# Reshaping a nanobody against a chemoreceptor zinc-binding domain

The surface covered by this nanobody consisted of two helical stretches and an adjoining loop, with lysines scattered among hydrophobic side chains. It belonged to a chemoreceptor zinc-binding domain-containing protein from unclassified Bacteroidota.

Target sequence: MNIDFYLAKHKHLMWKIRLKAFLIGLKDMEEKQVVSHHDCDLGKWLDNFAMNEYKNIEELKKLEKLHIKMHNVVADIVRVKNENNMEEACKLYKMMKAYSDNIIALLDIVDNKLKQIG

Starting nanobody: EVQLVESGGGLVQPGGSLRLSCAASGSISTFNIMAWYRQAPGKGRELVAGIIGGAGPSYADSVKGRFTISRDNAKNTLYLQMNSLRPEDTAVYYCAFFVLTFQGPSDKDYWGQGTLVTVSS

All structures and outcomes here were predicted by a model, and none was measured. A script made each candidate by changing the parent, the best design so far. Numbering is sequential along each chain and follows no antibody scheme. Changes always refer to the binder, whose binding loops are CDR1, CDR2 and CDR3.

## I33->F + I52->T + T101->A + F102->Y

Binder I33 and I52 met at target A21, T101's backbone hydrogen-bonded to target K16, and F102 lay against target K9, H10, L13 and I104. This candidate underperformed badly in silico. It had no reliable placement on the target, so contacts could not identify the cause.

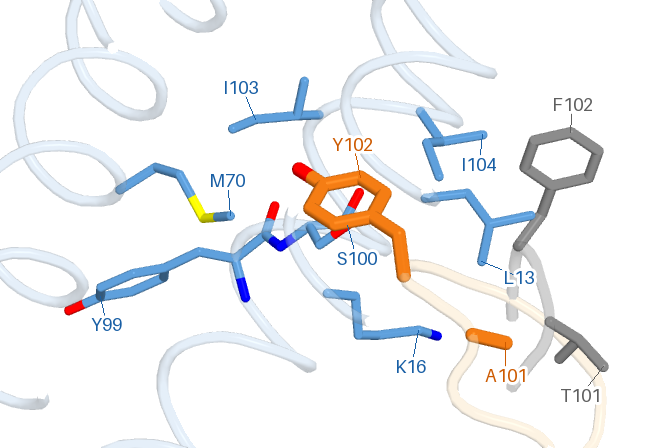
F102->Y and T101->A overlaid on the parent's pose, with old side chains gray, new ones orange, and target residues including L13, K16 and I104 blue. Throughout, dashed lines are the polar contacts of just the one model drawn; the text follows the consensus of the predictions, so the two can differ.

## I52->L + G53->L + L100->F + Q103->N

In CDR2, I52 touched target A21, L26 and K27, while G53 had no steady partner. In CDR3, L100 rested on target K16, I17 and K20, and Q103 grazed target K16 and D101. Together the changes were predicted to strengthen binding, and all were kept.

F100 retained the leucine's partners, perhaps covering the lysines' hydrocarbon stems better with its ring. L52 touched only target K27. Elsewhere, binder F102 gained target Y6, and binder I33 lost target I17. No single change could be credited.

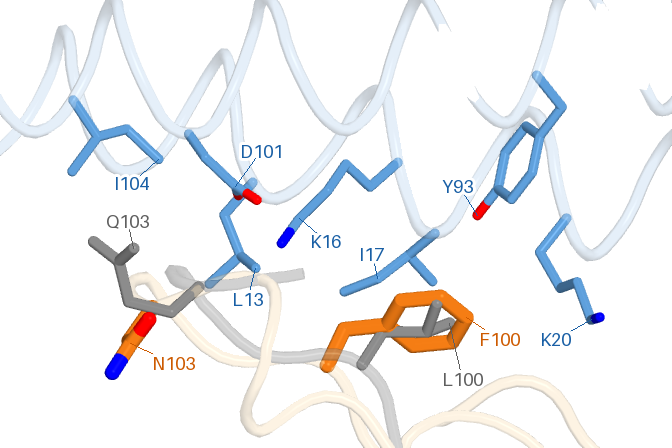
L100->F and Q103->N beside target K16, I17, K20 and D101.

## G50->I + L52->I

Binder G50 only brushed target L26, and L52 leaned on target K27. Predicted binding weakened sharply, leaving no trustworthy pose. Since the starting design had accommodated I52, crowding at position 50 was the likelier cause.

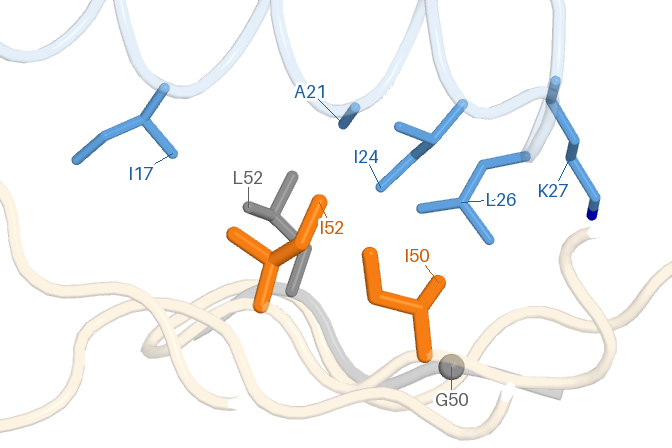
L52->I and G50->I near target A21, L26 and K27.

## G104->D + D107->S

The backbone of binder G104 hydrogen-bonded to target D101, while D107 formed salt bridges with target K16 and K97. The pair underperformed in silico. Those bonds disappeared, and the new aspartate made only glancing contact. Moving a negative charge away from two lysines and toward an aspartate was plausibly a poor trade.

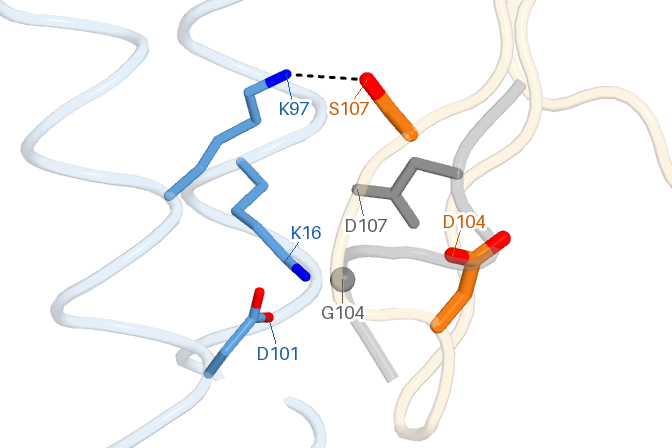
G104->D and D107->S with target K16, K97 and D101.

## T30->R + G56->D + G104->S

Neither T30 nor G56 had a steady partner, and G104 held target D101 through its backbone. This candidate outperformed the parent in silico and replaced it.

S104 kept the backbone bond, added hydrogen bonds to target K16 and D101, and rested against target K97, which lost its salt bridge to binder D107. D56 made a backbone hydrogen bond to target K27, while R30 stayed free. A small hydroxyl seemed well suited to the charged cluster, although the other changes may have contributed.

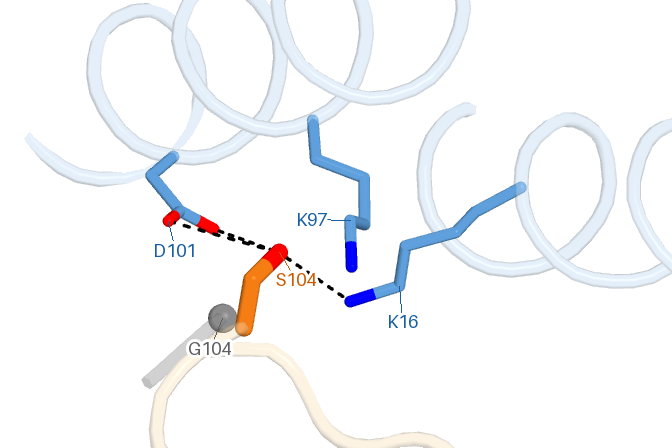
G104->S among target K16, K97 and D101.

## N32->V + I33->V + D56->W + D107->W

In CDR1, N32 touched target I17, and I33 touched target K20, A21 and I24. The two aspartates engaged target K27 and K16. The changes were predicted to weaken binding greatly, and no dependable complex emerged. Replacing acids with bulky tryptophans beside lysines was one possible reason.

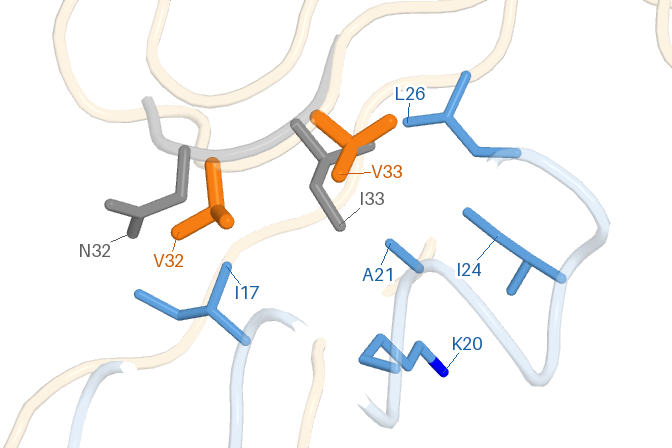
I33->V and N32->V near target I17, K20 and A21.

## L52->I + F102->M + S104->N

Binder L52 contacted target K27, F102 spanned target Y6, K9, H10, L13 and I104, and S104 linked target K16 and D101. In silico, the candidate underperformed by a wide margin. Although I52 regained target A21 and L26, M102 lost target I104 and N104 lost the bond to target K16. The CDR3 losses may have outweighed any benefit in CDR2.

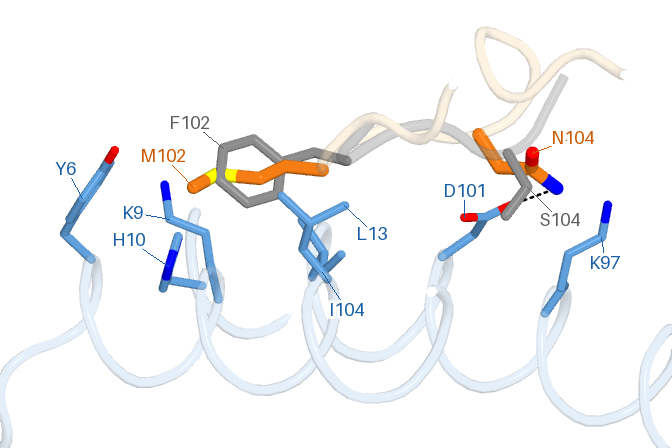
F102->M and S104->N with target Y6, H10, L13, D101 and I104.

## L52->F + S104->L

L52's one partner was target K27, whereas S104 engaged target K16, K97 and D101. Weaker binding was predicted for this pair. F52 spread across target I17, R18, A21, L26 and K27, but L104 merely leaned on target D101. Binder S106 took over hydrogen bonds to target K16 and D101, and binder T101 lost its backbone bond. Broader contact apparently did not compensate for a rearranged CDR3.

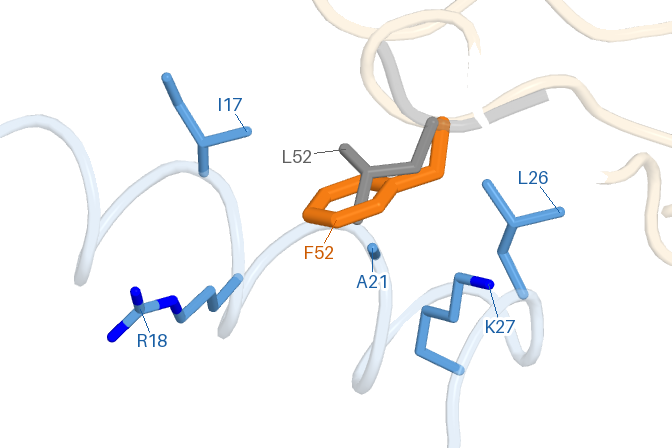
L52->F beside target I17, R18, A21, L26 and K27.

## I33->P + F100->N

Binder I33 and F100 together covered the helix at target K16, I17, K20, A21 and I24. Replacing them severely weakened predicted binding, and the nanobody could not be placed with confidence. Proline may have distorted CDR1, while asparagine offered little hydrophobic surface.

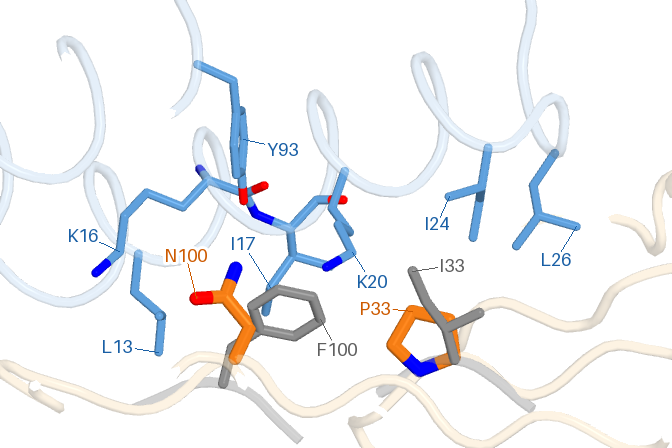
F100->N and I33->P near target K16, I17, K20 and I24.

## F98->Y + D107->L

Binder F98 lay against target K20, and D107 paired with target K16. The candidate underperformed in silico. Y98 kept its partner, and L107 settled against target K20 and K97 without a salt bridge. Binder T101 lost its backbone bond and F102 lost target Y6, suggesting that the loop had shifted unfavorably.

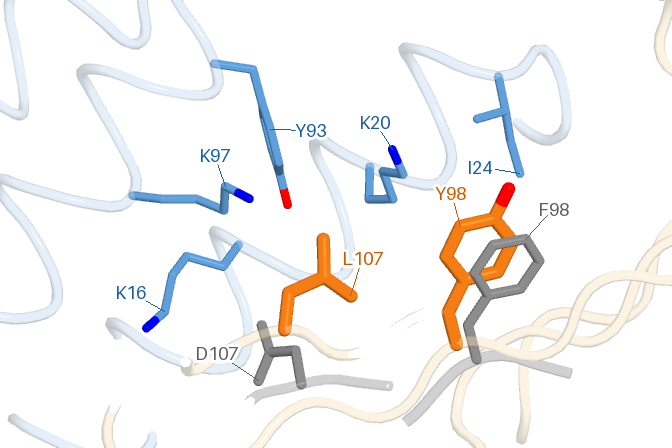
D107->L and F98->Y with target K16, K20 and K97.

## G50->S + A55->L + F102->M + N103->F

Binder G50, A55 and N103 skimmed target L26, K27 and D101, respectively, while F102 covered the patch around target L13. Modelled binding became much weaker, with no credible pose. Added bulk at the marginal positions or loss of the F102 ring could have been responsible.

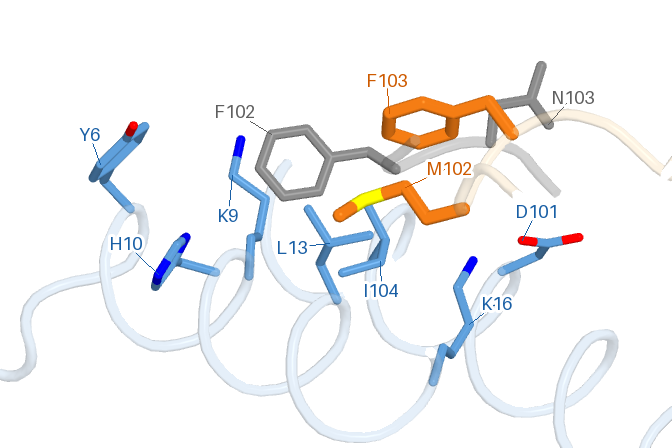
F102->M and N103->F near target H10, L13, D101 and I104.

## S58->N + F98->R + F102->W + N103->L

Binder S58 hydrogen-bonded to target L26 and K27. F98 touched target K20, F102 lay by target L13, and N103 grazed target D101. This set underperformed heavily in silico. Its placement was too uncertain to show why, though arginine beside a target lysine could have caused repulsion.

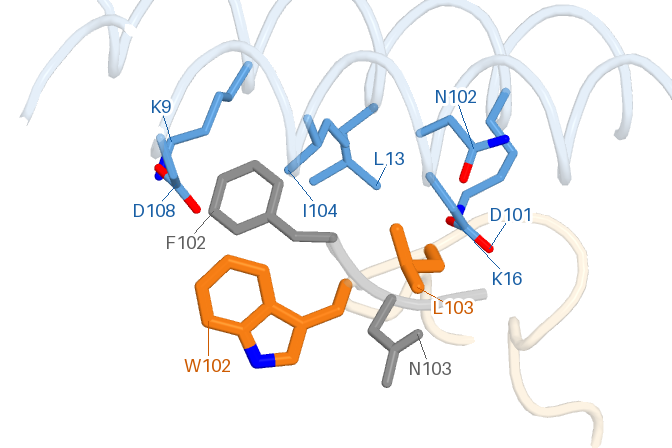
F102->W and N103->L overlaid on the parent's pose near target K9, L13, D101 and I104.

## F100->L + N103->S + D107->E

F100 covered target K16, I17 and K20, N103 brushed target D101, and D107 bridged to target K16. These changes were predicted to weaken binding. L100 kept the same partners, and E107 reached both target K16 and K97. However, binder F102 lost target Y6 and S104 lost its bond to target K16, so even conservative swaps seemed able to unsettle their neighbors.

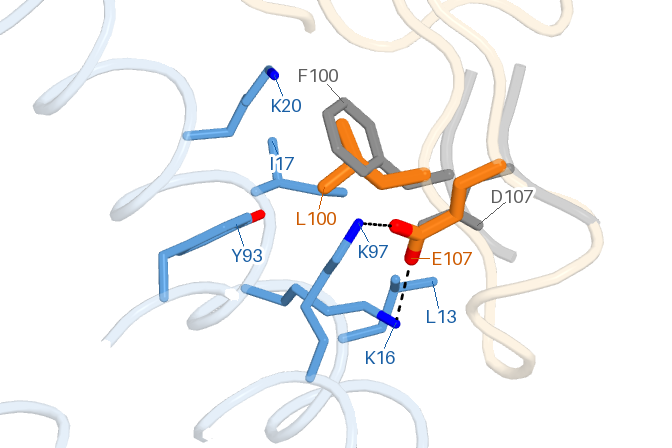
F100->L and D107->E with target K16, I17, K20 and K97.

## S58->G + D109->E

Binder S58 hydrogen-bonded to target K27 and the backbone of target L26, while D109 scarcely reached target K20. The pair outperformed in silico and became the parent.

G58 only grazed the target loop, E109 had no steady partner, and binder I33 lost target I24. These contacts did not explain the gain, though glycine might have let CDR2 settle differently.

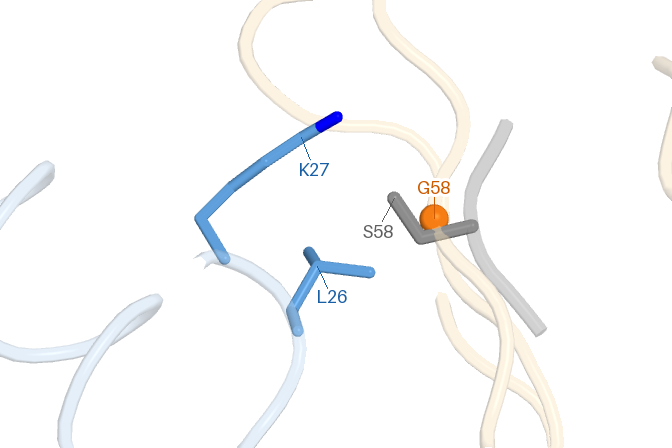
S58->G beside target L26 and K27.

## F98->Y + F102->Y + D107->L

F98 rested on target K20, F102 reached from target Y6 to I104, and D107 paired with target K16. Computed binding weakened. Y102 gained a hydrogen bond to target H10 but lost target Y6. Meanwhile, target K16 lost its bonds to binder positions 101, 104 and 107, and new bonds from binder S106 apparently did not make up the difference.

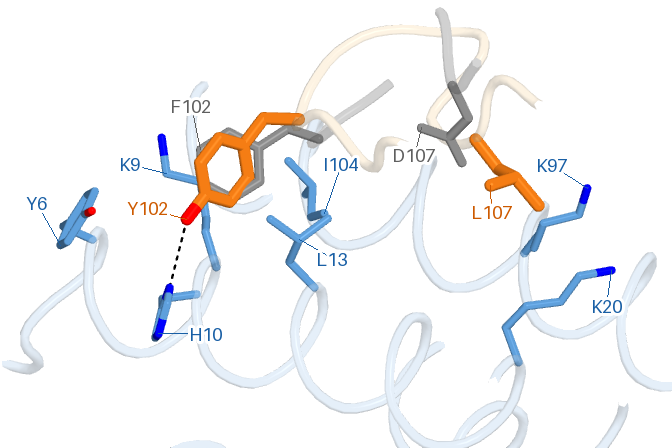
F102->Y and D107->L with target Y6, H10, K20 and K97.

## L52->R + S104->Y

In this parent, L52 touched target A21, and S104 still joined target K16 and D101. The candidate underperformed markedly in silico. R52 reached target I17 but brought a positive charge near target K27, while Y104 lay against target D101 without the serine's hydrogen bonds. Both effects probably hurt.

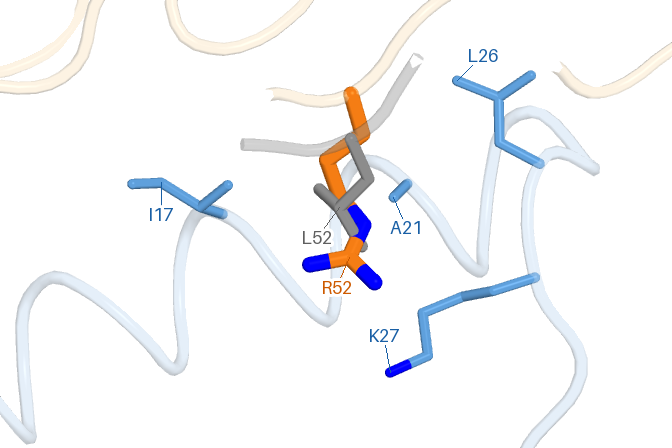
L52->R near target I17, A21, L26 and K27.

## P57->T + T101->G + S104->P

Binder P57 and T101 made backbone hydrogen bonds to target K27 and K16, respectively, and S104 bonded to target K16 and D101. The prediction was for weaker binding. T57 and G101 preserved their backbone bonds. P104, lacking both a hydroxyl and a backbone NH, simply rested on target D101, making it the likeliest cause.

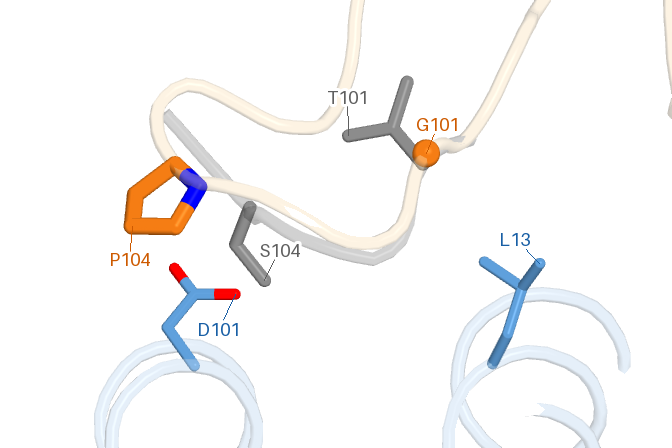
S104->P and T101->G near target L13 and D101, with the parent overlaid on the candidate's pose.

## The changes carried forward

The best design came from the S58->G + D109->E candidate, which inherited I52->L + G53->L + L100->F + Q103->N and T30->R + G56->D + G104->S. It far outperformed the start in silico, and its interface was predicted with confidence.

Final nanobody: EVQLVESGGGLVQPGGSLRLSCAASGSISRFNIMAWYRQAPGKGRELVAGILLGADPGYADSVKGRFTISRDNAKNTLYLQMNSLRPEDTAVYYCAFFVFTFNSPSDKEYWGQGTLVTVSS

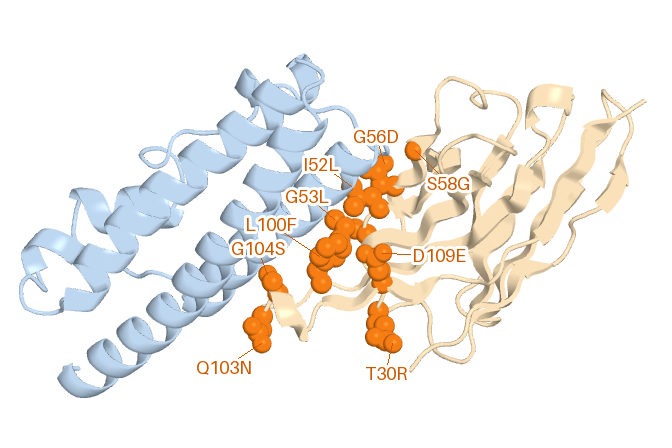
The final complex, with the target pale blue, the binder pale orange, and side chains that differ from the start as orange spheres.

## What this target wanted

Because changes always came in groups, individual preferences remained inferences. In CDR3, the predictions favored phenylalanines: F98 on target K20, F100 across target K16, I17 and K20, and F102 on the patch around target L13 and I104. They also favored a compact polar network around target K16, built from the binder's T101 backbone, a serine at 104 that also bonded to target D101, and an aspartate at 107. Every candidate that replaced binder F102, S104 or D107 underperformed.

In the other loops, the favored design placed aliphatic side chains against the helix, with I33 and L52 on target A21 and L53 on target M14 and I17. Framework L47 covered target I24, G25 and L26, and the acidic D56 formed a salt bridge with target K27.

The predictions argued against enlarging binder G50, replacing binder I33, or putting arginine beside the target's lysines. They also discouraged trading the CDR3 hydrogen bonds for extra contact elsewhere.